# Reshaping a minibinder against serine O-acetyltransferase

The target was serine O-acetyltransferase from Alphaproteobacteria.

Target sequence: MILFGIEVPARLAIGPGLVIPHSNGIVIGAGAIGSDVTIYQGVTFGANLADFDFDMDQRPIVEDKVIVTAGAKVIGSVRLGTGAVIGANAVVLSDIPPNMLAVGIPAIARARSKV

Starting binder: SRAEALRLADKAMAELKAFFKEVGTSDDYDEVERAFNRIMDARQKFHDAVPDNPRAQRHFAMMADIVREFWEDRKAKWARRHN

Co-folded model of the target and the binder:
Amino acid sequence: MILFGIEVPARLAIGPGLVIPHSNGIVIGAGAIGSDVTIYQGVTFGANLADFDFDMDQRPIVEDKVIVTAGAKVIGSVRLGTGAVIGANAVVLSDIPPNMLAVGIPAIARARSKV
Amino acid sequence: SRAEALRLADKAMAELKAFFKEVGTSDDYDEVERAFNRIMDARQKFHDAVPDNPRAQRHFAMMADIVREFWEDRKAKWARRHN
């Protein structure tokens, strides 16, 4: 299903407060999206290639308050922990702990200089 | 068979991860090109193993397009450095 350049699976649970500042080029093949998540343009959430049966365990899980910035790719059965920030054009192939900043290709989580 | 398709999908995921590692860490054009070609080979084998599953074929095609995006960016960077 494609709406305004956004591809979304029919079974995806999405929490309240989802913000999409620019909807162009977004693909949401996630298994769940929490509350108050922000997703920028060009972001792809992609299932593991072995996802033949729409198995939510083979898809990214996006926890609450995550920000996924422009052009990032989040692929496979990974979890973006609460409050994590995914850097622009990062390629995330592994879990990102809560409140971390993930940058680069492949993305590496690092502490945020907040507080 | 389903088992073969799963095996080919797992292999392709490993090659995809290896490609992005090379893109992020290697300055060797040939190493990155070989990693790209391995994914394209894996895509063709997977495509041929699931002839009656157009959804799986399209899913892999989407992943291959992402890989090509980063490969084209890497080629452009090499061209600028050698001009």

All structures and effects on binding described here were computed, not measured.

## Step 1: Positions 21 and 60

With aspartate in place of the binder's Lys21 and glutamate in place of Phe60, the variant came out far behind its parent, the best design so far, in the prediction. It could not be placed reliably on the target. Lys21, in helix 1, had only grazed target Pro106, while Phe60, in helix 3, had packed on target Leu49. A charge beside that leucine may have been costly.

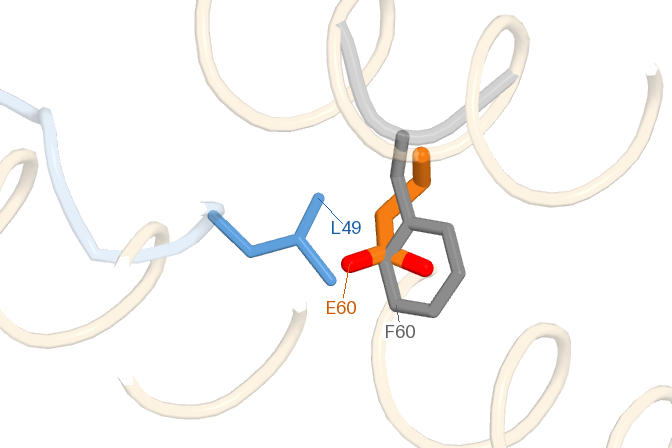
Glutamate (orange) in place of Phe60 (gray) near target Leu49 (blue), with the variant laid onto the parent's pose. The close-ups each come from a single predicted structure, whose polar contacts are dashed; only those that persist from model to model count as bonds in the text.

## Step 2: Positions 6 and 69

Glutamine in place of Leu6 and isoleucine in place of Glu69 left the design far behind in the prediction, its position uncertain. Leu6 of helix 1 had rested on target Ala50 and Phe52, a nonpolar surface that probably suited an amide poorly. Glu69 of helix 3 had only brushed target Lys73, but isoleucine removed any charge attraction there.

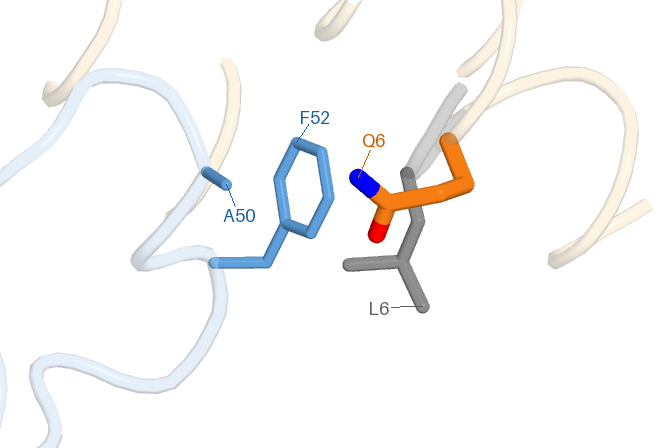
Glutamine in place of Leu6, with target Ala50 and Phe52.

## Step 3: Positions 9 and 16

Arginine in place of Ala9, paired with methionine in place of Leu16, came out behind in the prediction. No dependable binding geometry emerged. In helix 1, Ala9 had sat against target Leu49 and Ala50, where a long, charged side chain may have lacked room. Leu16 had made only marginal contact with target Leu93.

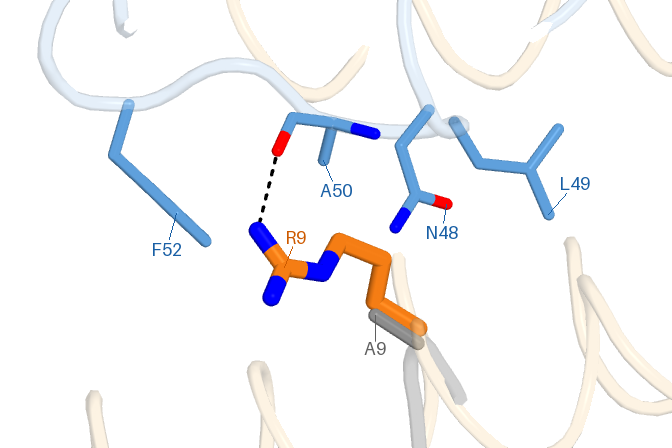
Arginine in place of Ala9, with target Asn48, Leu49, Ala50 and Phe52.

## Step 4: Positions 55 and 66

Helix 3 received tyrosine in place of Arg55 and asparagine in place of Ile66, and the variant fell behind in the prediction. Its placement was unresolved. Arg55 had lain against target Phe54, and Ile66 against Thr44 and Lys73 on the target's strands. Asparagine, shorter on carbon and more polar, plausibly covered those residues less well.

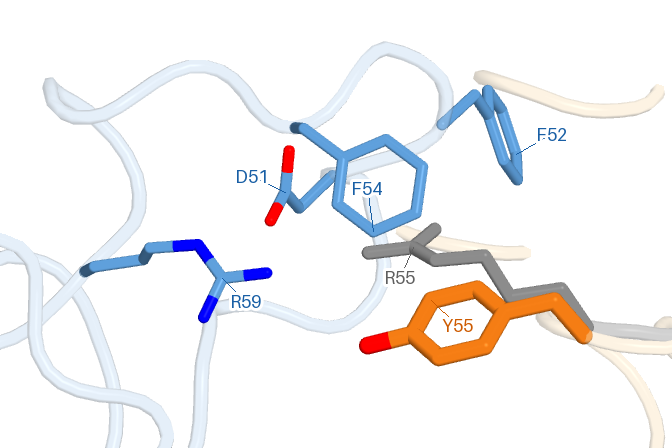
Tyrosine in place of Arg55, laid onto the parent's pose, with target Asp51, Phe52, Phe54 and Arg59.

## Step 5: Positions 21 and 66

The prediction put tryptophan in place of both Lys21 and Ile66 behind the parent. The model settled on no clear arrangement. Lys21 had offered little contact to lose, whereas the space Ile66 filled beside target Thr44 and Lys73 may have been too tight for a double ring.

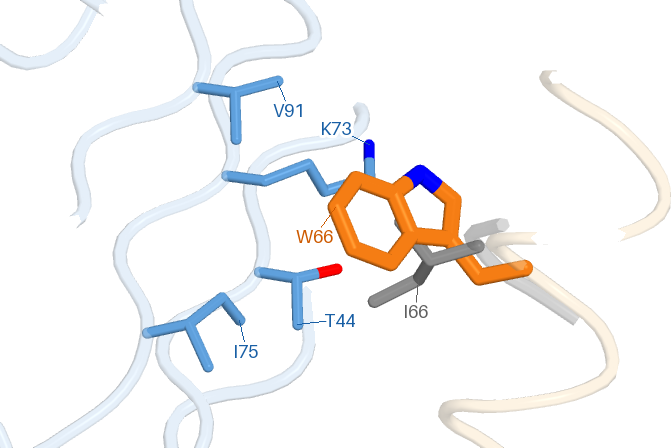
Tryptophan in place of Ile66, with target Thr44, Lys73, Ile75 and Val91.

## Step 6: Positions 59 and 63

Aspartate in place of His59 and isoleucine in place of Met63, both in helix 3, came out about level in the prediction, so the parent stayed. His59 had hydrogen-bonded to the backbone of target Ala47 and packed on Ala47 and Leu49; aspartate made no lasting contact. Isoleucine kept methionine's contacts with target Leu49 and Ile75 but not Gly46. A new hydrogen bond from binder Arg55 to the backbone of target Phe52 may have offset these losses.

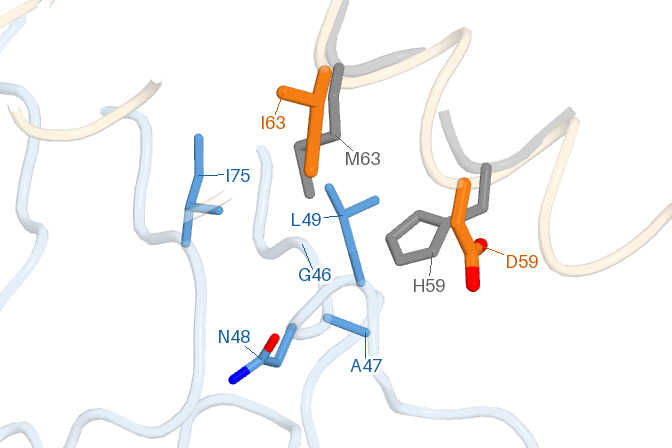
Aspartate in place of His59 and isoleucine in place of Met63, with target Gly46, Ala47, Asn48, Leu49 and Ile75.

## Step 7: Positions 6 and 66

A variant with phenylalanine in place of Leu6 and alanine in place of Ile66 finished behind in the prediction, without a trustworthy pose. Phenylalanine preserved the nonpolar character facing target Ala50 and Phe52 but changed the shape. Alanine was probably too short to cover target Thr44 and Lys73. Polar, large and small replacements for Ile66 had now all trailed, though always alongside another swap.

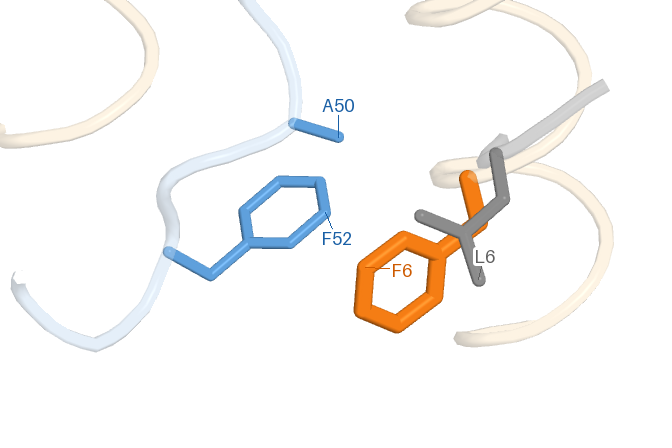
Phenylalanine in place of Leu6, with target Ala50 and Phe52.

## Step 8: Positions 6 and 9

Isoleucine in place of Leu6 and lysine in place of Ala9 came out far behind in the prediction. The binder's location was left in doubt. Both original residues had met target Ala50, on the loop that also carried Leu49 and Phe52. Lysine, like arginine earlier, may have crowded that loop, and isoleucine's different branching may have worsened the fit.

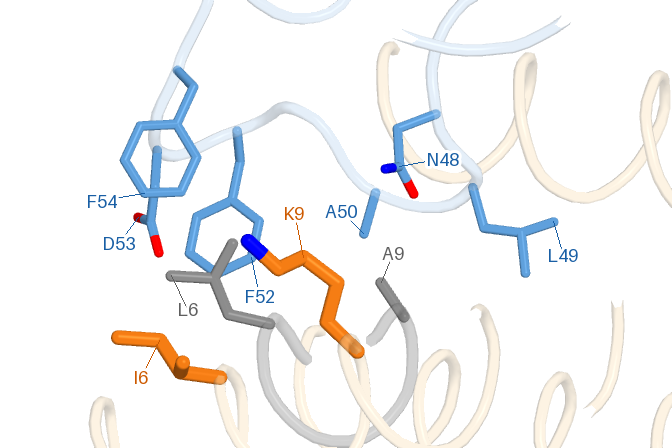
Isoleucine in place of Leu6 and lysine in place of Ala9, with target Asn48 to Ala50 and Phe52 to Phe54.

## Step 9: Positions 46 and 60

With alanine in place of Phe46 and leucine in place of Phe60, the design dropped far behind in the prediction. It found no convincing seat on the target. The ring of binder Phe46, in helix 2, had packed on target Phe52, and that of Phe60 on target Leu49. Removing both could have weakened the packing around this loop or within the binder itself.

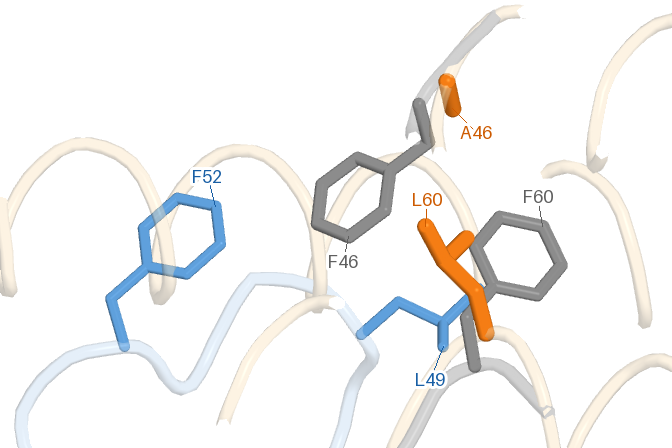
Alanine in place of Phe46 and leucine in place of Phe60, laid onto the parent's pose, with target Leu49 and Phe52.

## Step 10: Positions 46 and 69

Alanine in place of Phe46, this time with methionine in place of Glu69, also ended far behind in the prediction. The modelled complex was again unreliable. Losing the ring against target Phe52 was a plausible cause shared with step 9, although methionine also removed the negative charge near target Lys73.

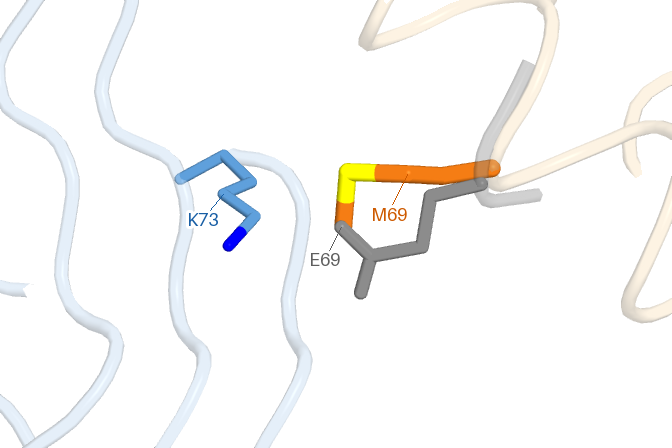
Methionine in place of Glu69, laid onto the parent's pose, with target Lys73.

## Step 11: Positions 47 and 74

Tyrosine in place of His47 and tryptophan in place of Arg74 came out far ahead in the prediction, and this variant became the parent. Neither position, in helices 2 and 3 respectively, touched the target consistently before or after. Elsewhere, binder Val23 gained packing on target Ile105, and Arg55 hydrogen-bonded to the backbone of target Phe52. The aromatic residues may have adjusted how the helices sat together, but the contacts did not reveal how, or which swap mattered.

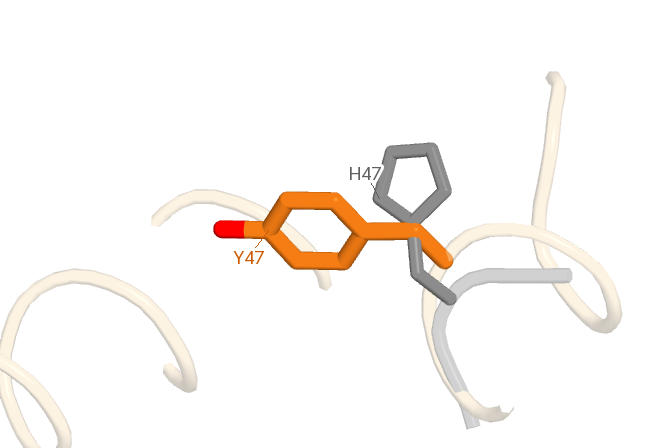
Tyrosine in place of His47, with no target residue close enough to be drawn.

## Step 12: Positions 21 and 43

The prediction showed a near tie for tyrosine in place of Lys21 and leucine in place of Arg43, and neither swap was kept. Tyrosine merely skimmed target Pro106, as lysine had. Leucine, in helix 2, reached target Leu49, which arginine had not, and binder Phe46 joined it there. However, binder Arg2 lost its salt bridge to target Asp53, Ala5 and Leu6 gave up some loop packing, and Arg55 approached the like-charged target Arg11. Gains and losses seemed to cancel.

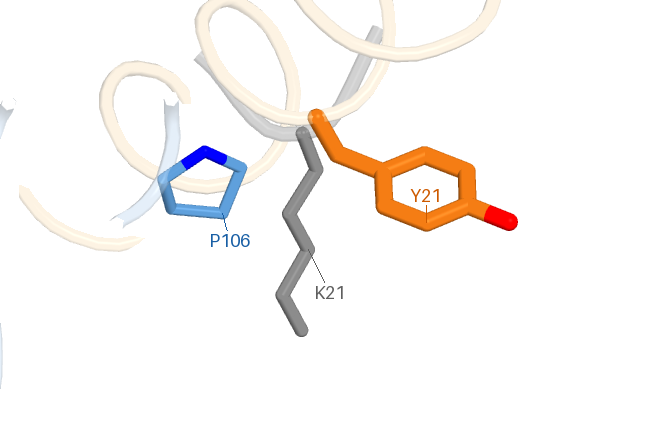
Tyrosine in place of Lys21, with target Pro106.

## Step 13: Positions 41 and 56

Asparagine in place of Asp41 and lysine in place of Ala56 put the design far behind in the prediction, with no well-defined pose. Asp41, in helix 2, had made no steady target contact, and Ala56, in helix 3, had just reached target Phe52. Those sparse contacts did not explain the result.

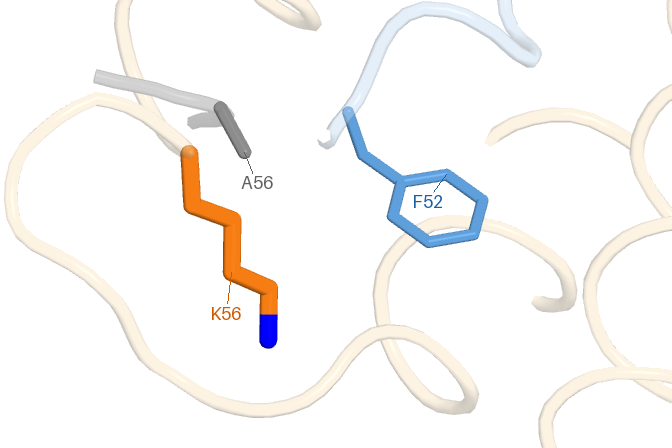
Lysine in place of Ala56, with target Phe52.

## Step 14: Positions 2 and 59

Threonine in place of Arg2 and leucine in place of His59 came out behind in the prediction. Arg2, at the start of helix 1, had packed on target Phe52 and formed a salt bridge with Asp53; threonine did neither. Leucine packed on target Leu49 and Asp51 but lost the hydrogen bond to Ala47, and binder Arg55 lost its backbone bond too. Since step 6 had tolerated replacing His59, the combined losses seemed a likelier cause than that swap alone.

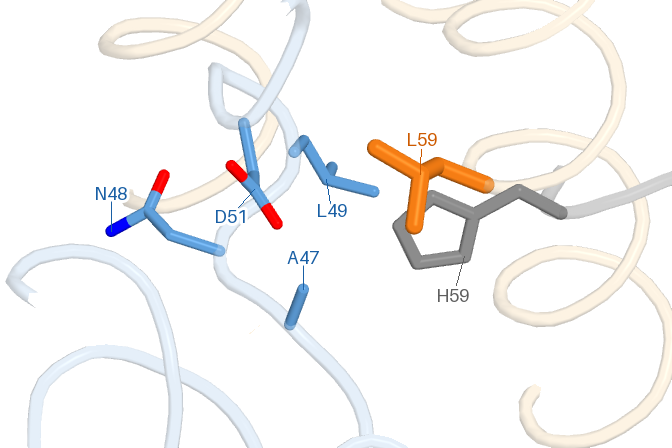
Leucine in place of His59, with target Ala47, Asn48, Leu49 and Asp51.

## Step 15: Positions 43 and 56

Leucine in place of Arg43, combined with lysine in place of Ala56, moved ahead in the prediction, and both swaps entered the parent. Leucine only lightly touched target Leu49. Lysine went well beyond alanine's reach, packing on target Phe52 and hydrogen-bonding to the backbone of Leu49 and Asp51, whose carbonyl oxygens suited its amino group. Binder Phe46, Val50 and Ile66 gained packing, while Arg55, Phe60 and Met63 lost some. Each swap had appeared earlier with another partner and brought no gain, so the benefit apparently depended on context.

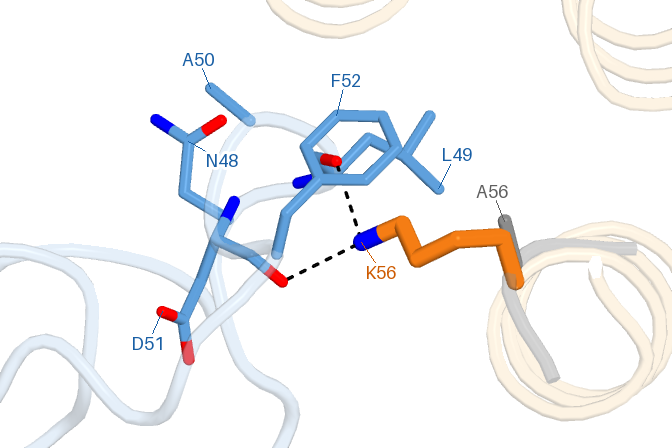
Lysine in place of Ala56, with target Asn48, Leu49, Ala50, Asp51 and Phe52.

## Step 16: Positions 56 and 59

Tyrosine in place of both Lys56 and His59 landed far behind in the prediction. At 59, tyrosine reproduced histidine's contacts. At 56, it packed on target Phe52 and bonded to that residue's backbone, but lysine's hydrogen bonds to Leu49 and Asp51 disappeared. Binder Met63 also left target Leu49, and Ile66 left Ile75, suggesting that the larger rings had shifted helix 3.

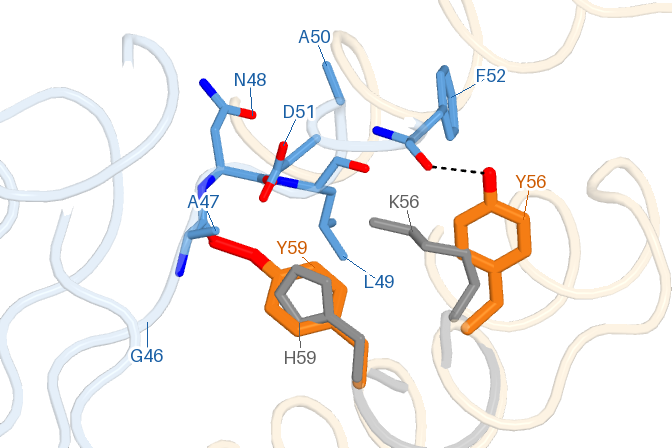
Tyrosines in place of Lys56 and His59, with target Gly46 through Phe52.

## Step 17: Positions 20 and 56

With isoleucine in place of Phe20 and methionine in place of Lys56, the variant came out far behind in the prediction. Isoleucine, in helix 1, retained the ring's contacts with target Val91, Leu93 and Ile105 and added Pro106, yet binder Leu16, Val23 and Phe46 lost packing. Methionine lay against target Asp51 and Phe52 but could not donate lysine's hydrogen bonds. That loss may have mattered, even though His59 gained a bond to the Asp51 backbone.

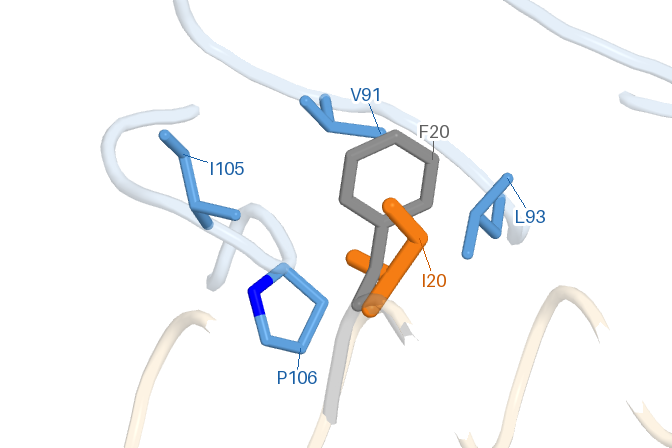
Isoleucine in place of Phe20, with target Val91, Leu93, Ile105 and Pro106.

## Step 18: Positions 16 and 59

Proline in place of Leu16 and serine in place of His59 fell far behind in the prediction, with no credible placement. Leu16 had packed on target Ile75 in this parent, and proline, lacking a backbone amide hydrogen, probably disrupted helix 1. Serine may also have been too short to retain histidine's contacts with target Ala47 and Leu49.

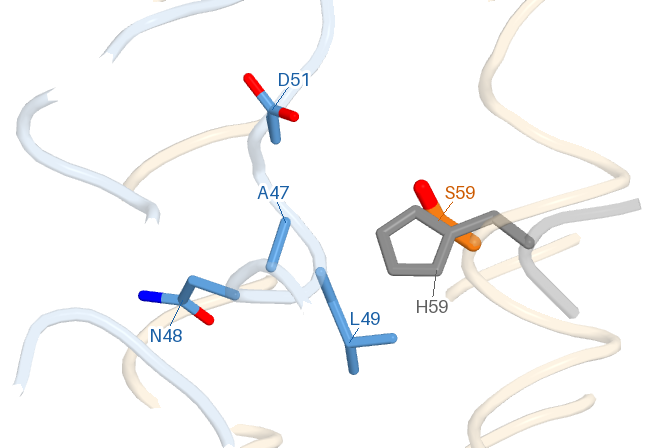
Serine in place of His59, with target Ala47, Asn48, Leu49 and Asp51.

## The final design

The best design came from step 15 and carried leucine in place of Arg43, tyrosine in place of His47, lysine in place of Ala56 and tryptophan in place of Arg74. It came out far ahead of the start in the prediction, with a confidently modelled interface.

Final binder: SRAEALRLADKAMAELKAFFKEVGTSDDYDEVERAFNRIMDALQKFYDAVPDNPRKQRHFAMMADIVREFWEDWKAKWARRHN

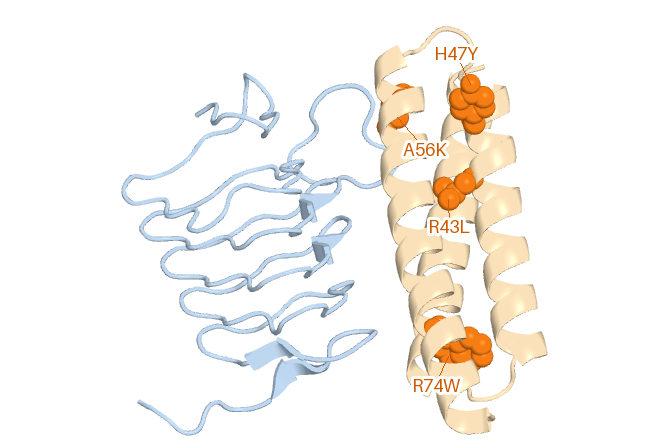
The final complex, with the target pale blue, the binder pale orange and the side chains that differ from the start as orange spheres.

## What this target wanted from a binder

The predictions favored a close, largely nonpolar fit around the target loop bearing Leu49, Ala50 and Phe52. The binder supplied leucine at 6, a small alanine at 9, methionine at 13 and an aromatic ring at 46. Lys56 and His59 added hydrogen bonds to the loop's backbone, though His59 was replaceable in one pairing.

Beside the loop, the favored design covered target Thr44, Lys73 and Ile75 with medium-sized hydrophobic residues at 16, 63 and 66, and paired Glu69 with Lys73. Phe20, Val23 and Phe70 covered the patch around target Val91, Leu93 and Ile105. The predictions also favored the aromatic pair at 47 and 74, despite its lack of direct contact.

They disfavored variants with long charged residues at 9, replacements for Leu6, Phe60 or Ile66, alanine at 46, tyrosine or methionine at 56, or proline in helix 1. Because every swap was tested with a partner, these preferences remained inferences from combinations.